# A nanobody against a Nitrospinota protein

We start with a nanobody of 120 residues, modelled against the sulfatase-modifying factor enzyme-like domain-containing protein of a Nitrospinota bacterium. Every structure and outcome here comes from computation, not measurement.

Target sequence: MKLDAWIRLSAAALILAGGAASAAESKLDRKPVSAAEFWAYRRAGKSPPDTPKPPSAKDPAVNLTWHQANGFCASKHKRLPSVQEWIAACQARTIRFPWWIWEWTSTDAGKRGAGFKTLCGPGPVTCGCTHSYHTTWANQVKGFRCARSRPSVRLGLPPTPPQPQ

Starting design: QVQLQESGGGLVQPGGSLRLSCAASGSVFDIINMGWYRQAPGKQREQVATIFPRGFKRYADSVKGRFTISRDNAKNTVYLQMNSLKPEDTAVYYCNALFEGDESSGVNSWGQGTQVTVSS

Numbering runs sequentially along each chain, without an antibody scheme.

The binder uses both its framework and its three binding loops, the CDRs. Its framework residues Gln44 to Gln47 lie along the target loop from Thr51 to Pro55, pairing backbone to backbone with target Lys53. CDR2 meets target Trp100 and Asp59, while CDR1 rests near target Leu3 and Trp6. CDR3 covers the target's strand residues His131 and Tyr133 and its loop from Asn139 to Lys142. This design is our first running best.

## Around the binding loops

Trial 1 makes Phe56Ala in CDR2 and Gly106Asn in CDR3, and ranks worse. Binder Phe56 has no stable partner to lose, and Gly106 only grazes target Tyr133. The variant cannot be placed reliably, so the contacts leave the result unexplained.

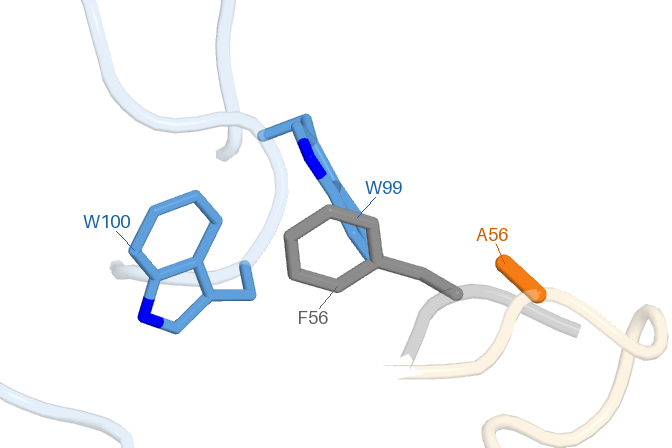
Phe56Ala near target Trp99 and Trp100, with the old side chain gray, the new one orange and target residues blue. Each close-up shows one of several predicted models, with close polar atoms joined by dashes; the description keeps to bonds found in a majority of the models.

Trial 2 pairs Val28Gln in CDR1 with Leu98Tyr in CDR3, and predicted affinity is far lower. Binder Val28 makes no lasting contact, but Leu98 nestles against target Asn139, Gln140 and Val141. A tyrosine may be too bulky there, though we have no trustworthy model of the variant to check.

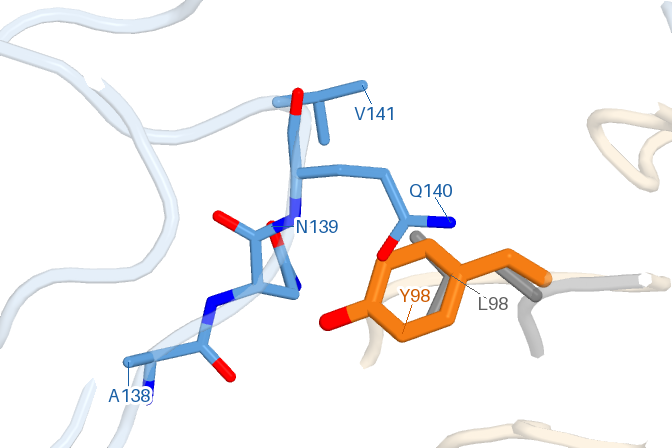
Leu98Tyr, overlaid on the earlier pose, beside target Asn139, Gln140 and Val141.

Trial 3, with Asp30Glu in CDR1 and Gly106Leu and Asn108Ser in CDR3, is computed to be strongly unfavorable. Of the original binder residues, only Asn108 holds a definite contact, a hydrogen bond to target Gln140. The new arrangement is uncertain, but serine may fall short of that partner, and leucine may restrict a loop that glycine leaves flexible.

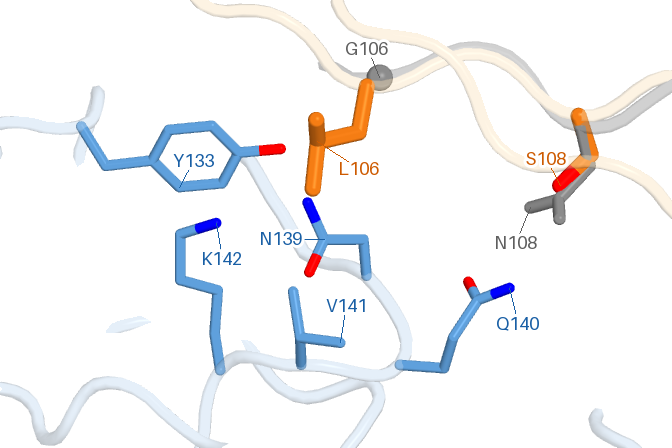
Gly106Leu and Asn108Ser, overlaid on the earlier pose, near target Tyr133 and Gln140.

Trial 4 combines Met34Phe in CDR1 with Pro53Glu and Arg58Gln in CDR2, and ranks far worse. Binder Met34 has no steady partner, Pro53 leans on target Leu3 and Trp6, and Arg58 lies against target Trp100 while forming a salt bridge with target Asp59. Neutral glutamine cannot keep that charge pair, a plausible cost, although no clear pose emerges.

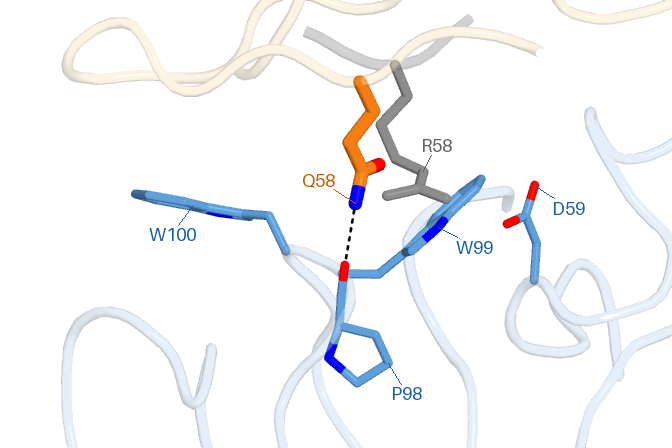
Arg58Gln with target Asp59, Trp99 and Trp100.

## The tryptophan pair and the Tyr133 patch

In trial 5, Phe56Arg in CDR2 and Asp102Phe in CDR3 give higher predicted affinity. Unlike the phenylalanine before it, binder Arg56 rests on target Trp99, and a positive, flat guanidinium group generally suits an electron-rich indole ring. Binder position 102 loses its backbone hydrogen bond to target Arg112 and gains nothing stable. The arginine is a tempting explanation, but neither edit is isolated. Both enter the running best.

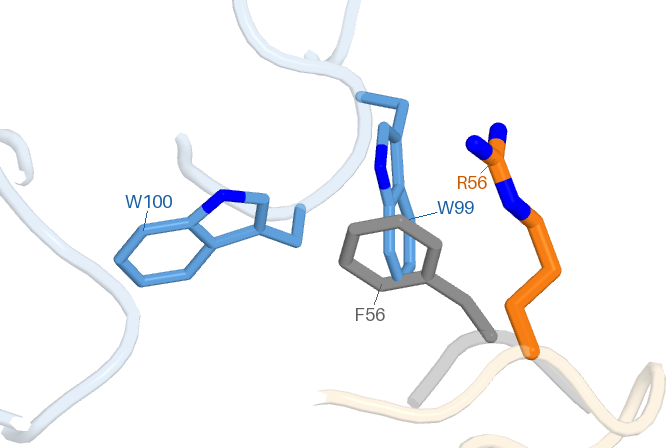
Phe56Arg beside target Trp99 and Trp100.

Trial 6 puts Gly106Met and Asn108Leu into CDR3 and is computed to be highly unfavorable. Binder Gly106 only brushes target Tyr133 and Asn139, whereas Asn108 hydrogen-bonds to target Gln140. A leucine side chain cannot make that bond, which may help explain why the variant finds no convincing position.

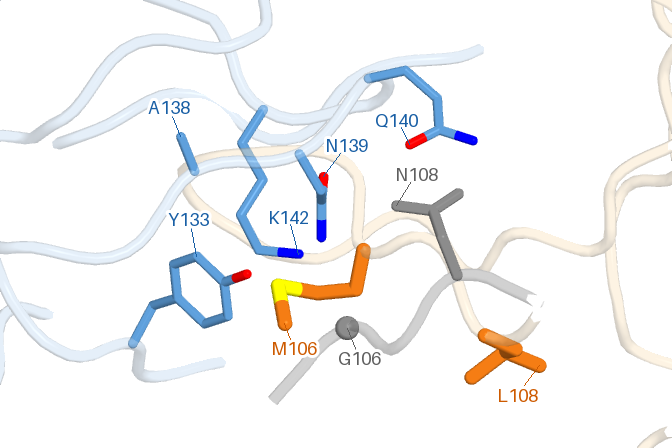
Gly106Met and Asn108Leu, overlaid on the earlier pose, near target Tyr133, Asn139 and Gln140.

Trial 7 brings Phe52Tyr in CDR2 and Ser105Gln in CDR3, and ranks better. Binder Tyr52 keeps the ring's contact with target Trp99 and Trp100 but leaves target Val141. Binder Gln105, like the serine, lies against target Trp137, and it adds a backbone hydrogen bond to target Tyr133. Elsewhere, binder Arg58, Glu100 and Glu103 pick up target Pro55, Asn139 and Arg112 respectively, suggesting a broadly closer fit. We carry both edits forward.

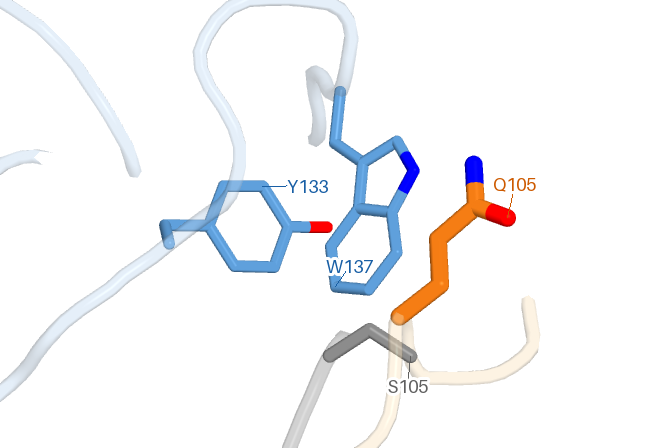
Ser105Gln with target Tyr133 and Trp137.

With Tyr52Met, Leu98Tyr and Gln105Tyr in trial 8, predicted affinity is much lower. All these binder positions touch the target: 52 at the tryptophan pair, 98 at Asn139 to Val141, and 105 at Tyr133 and Trp137. The new contacts cannot be read reliably. Leu98Tyr again accompanies a large drop, which raises suspicion without proving its role.

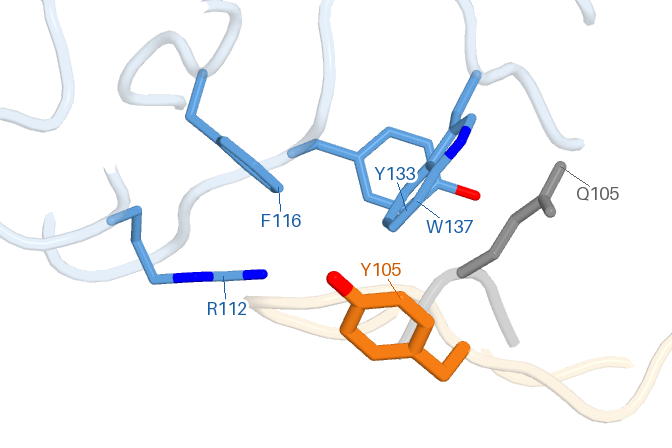
Gln105Tyr, overlaid on the earlier pose, near target Arg112, Tyr133 and Trp137.

Trial 9 makes Tyr52His, Tyr59Ser and Gln105Leu, and ranks worse. Binder His52 still meets both tryptophans, and CDR2 position 59 still skims target Pro55. Binder Leu105, however, gives up the bond to target Tyr133 and the packing against target Trp137. Binder Asp61 also loses its hydrogen bonds to target Pro55 and Ser56, and binder Arg58 leaves that proline, so the cost may be spread across the interface.

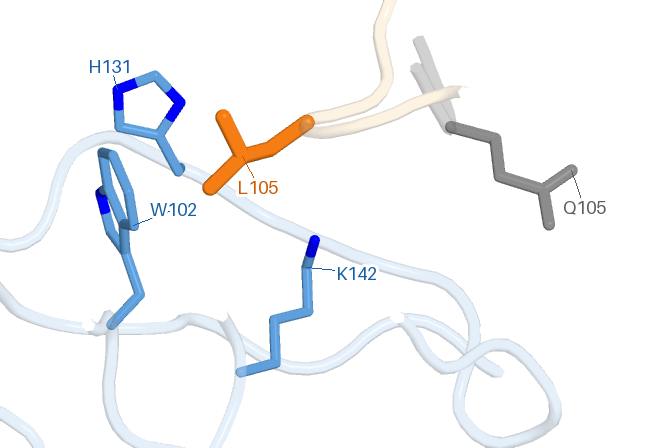
Gln105Leu, with the old binder overlaid on the new pose, and target Trp102, His131 and Lys142.

## The charged sites at Lys142 and Asp59, and their surroundings

Trial 10 introduces Arg56Tyr, Glu100Asp and Gln105Pro, a combination computed to be unfavorable. The binder shifts. Its position 56 trades target Trp99 for Trp100 and Pro124, while its Pro105 stays on target Trp137 with backbone bonds to Tyr133 and Asn139. Binder Phe102 gains target Trp102 and His131. But where binder Glu100 hydrogen-bonds to target His131 and Asn139 and pairs with Lys142, the shorter aspartate holds nothing steadily, a loss that may outweigh the gains.

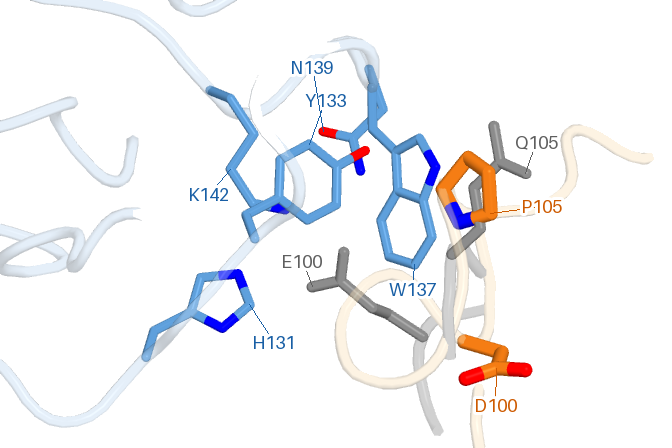
Gln105Pro and Glu100Asp with target His131, Tyr133, Trp137, Asn139 and Lys142.

Arg58Lys, Tyr59Leu and Asn108Trp make up trial 11, which ranks far worse. Binder Tyr59 is peripheral, but Arg58 spreads over target Pro55, Trp99 and Trp100 while pairing with Asp59. Lysine keeps the charge without the flat face, and tryptophan at binder position 108 may disrupt the bond to target Gln140. Without a dependable pose, both ideas remain inferences.

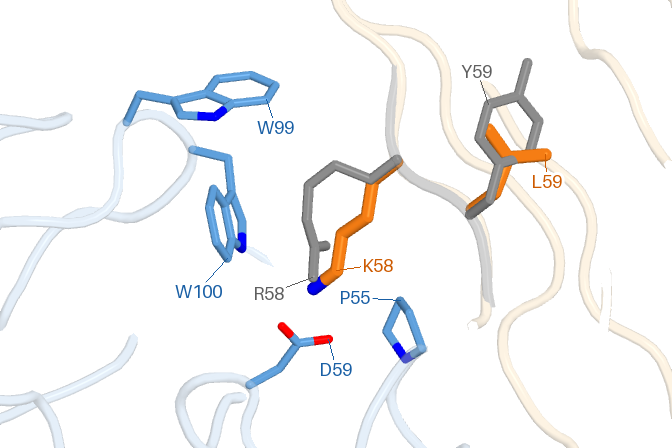
Arg58Lys and Tyr59Leu, overlaid on the earlier pose, near target Pro55, Asp59, Trp99 and Trp100.

Trial 12 pairs Tyr52Gly with Glu100Asp, and predicted affinity is lower. Glycine has no ring to offer the target's tryptophans, and aspartate again misses the glutamate's partners. Binder Asp61 loses its hydrogen bonds too. Binder Phe102 finds target Trp102 and Leu119, apparently without making up the difference.

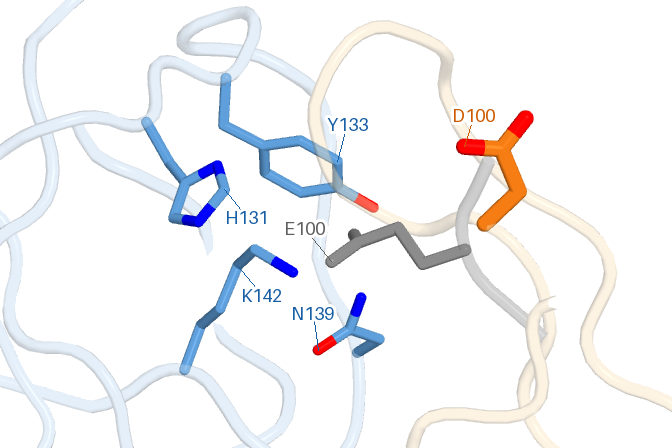
Glu100Asp with target His131, Tyr133, Asn139 and Lys142.

Trial 13 joins Met34Arg, Glu100Asp and Gly101Asn, and is computed to be favorable. This time binder Asp100 keeps the salt bridge to target Lys142 and the hydrogen bond to Asn139, and exchanges target His131 for Tyr133. Binder Phe102 settles against target Trp102 and Leu119 and gains a backbone bond to Arg112, although binder Gln105 loses its bond to target Tyr133.

Why does aspartate fare differently here? Binder positions 34 and 101 have no stable target contact before or after, so their edits may reshape CDR3 to bring the shorter acid within reach. We cannot divide the credit, and all three edits join the running best.

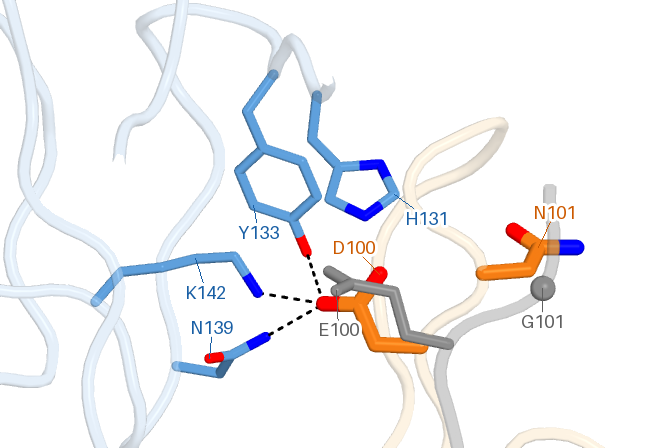
Glu100Asp and Gly101Asn with target His131, Tyr133, Asn139 and Lys142.

Trial 14, with Asn33Trp in CDR1 and Tyr59Phe in CDR2, ranks much worse. Binder Asn33 only grazes target Gln140 and Val141, as binder Tyr59 does target Pro55. The variant's placement is unresolved, but a light contact need not mean spare room, and tryptophan may crowd the target loop.

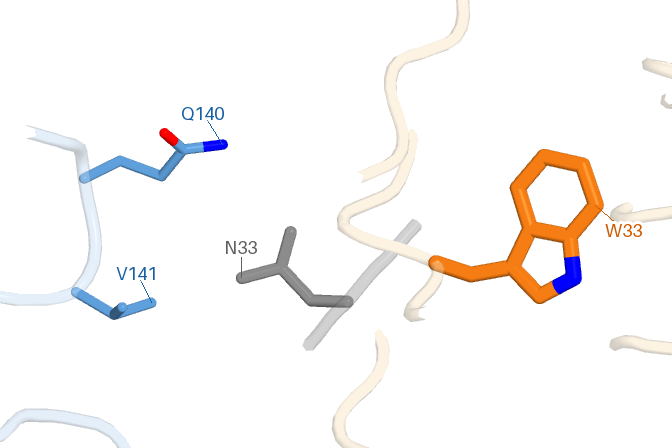
Asn33Trp, overlaid on the earlier pose, beside target Gln140 and Val141.

For Arg56Phe, Arg58Tyr and Asp100Arg in trial 15, predicted affinity is far lower. The edits take both arginines off the target's tryptophan pair, remove the charged partner of target Asp59, and reverse the charge facing target Lys142. No reliable pose results, but losing these salt bridges is a likely contributor.

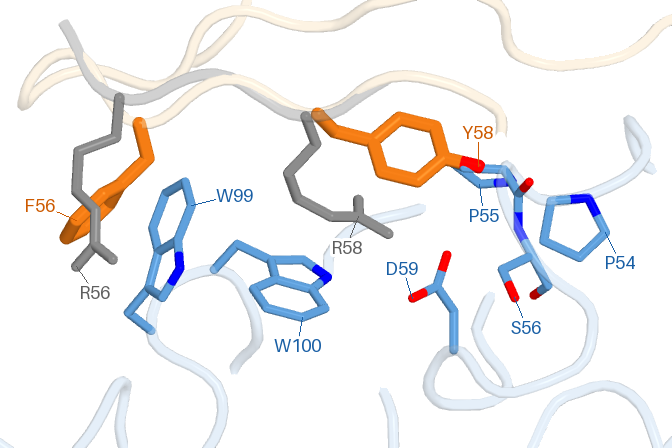
Arg58Tyr and Arg56Phe, overlaid on the earlier pose, near target Asp59, Trp99 and Trp100.

## The whole interface

The overall best is the design from trial 13, which ranks far better than the start and has a confidently predicted interface. It carries Met34Arg, Phe52Tyr, Phe56Arg, Glu100Asp, Gly101Asn, Asp102Phe and Ser105Gln.

Final design: QVQLQESGGGLVQPGGSLRLSCAASGSVFDIINRGWYRQAPGKQREQVATIYPRGRKRYADSVKGRFTISRDNAKNTVYLQMNSLKPEDTAVYYCNALFDNFESQGVNSWGQGTQVTVSS

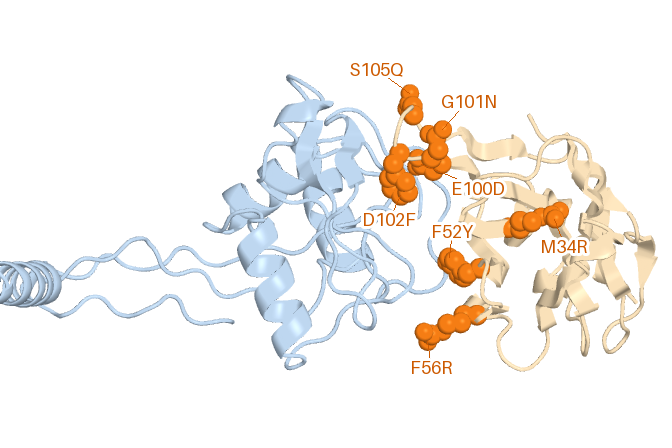
The final complex, with the target pale blue, the binder pale orange and side chains that differ from the start as orange spheres.

So what does this target want? The predictions favor a binder whose framework, unedited here, follows the target loop around Lys53. In CDR2 they favor tyrosine at 52 and arginines at 56 and 58 against the tryptophan pair, with Arg58 also meeting target Asp59.

In CDR3 they favor leucine at 98, an acid at 100 that reaches target Lys142, phenylalanine at 102 against target Trp102 and Leu119, glutamine at 105 on target Trp137, and asparagine at 108 bonded to target Gln140.

Because the edits always come in groups, the cautions are tentative. The predictions argue against extra bulk at binder positions 33, 98 and 106, against replacing binder Arg58 or Asn108, and against a positive charge facing target Lys142.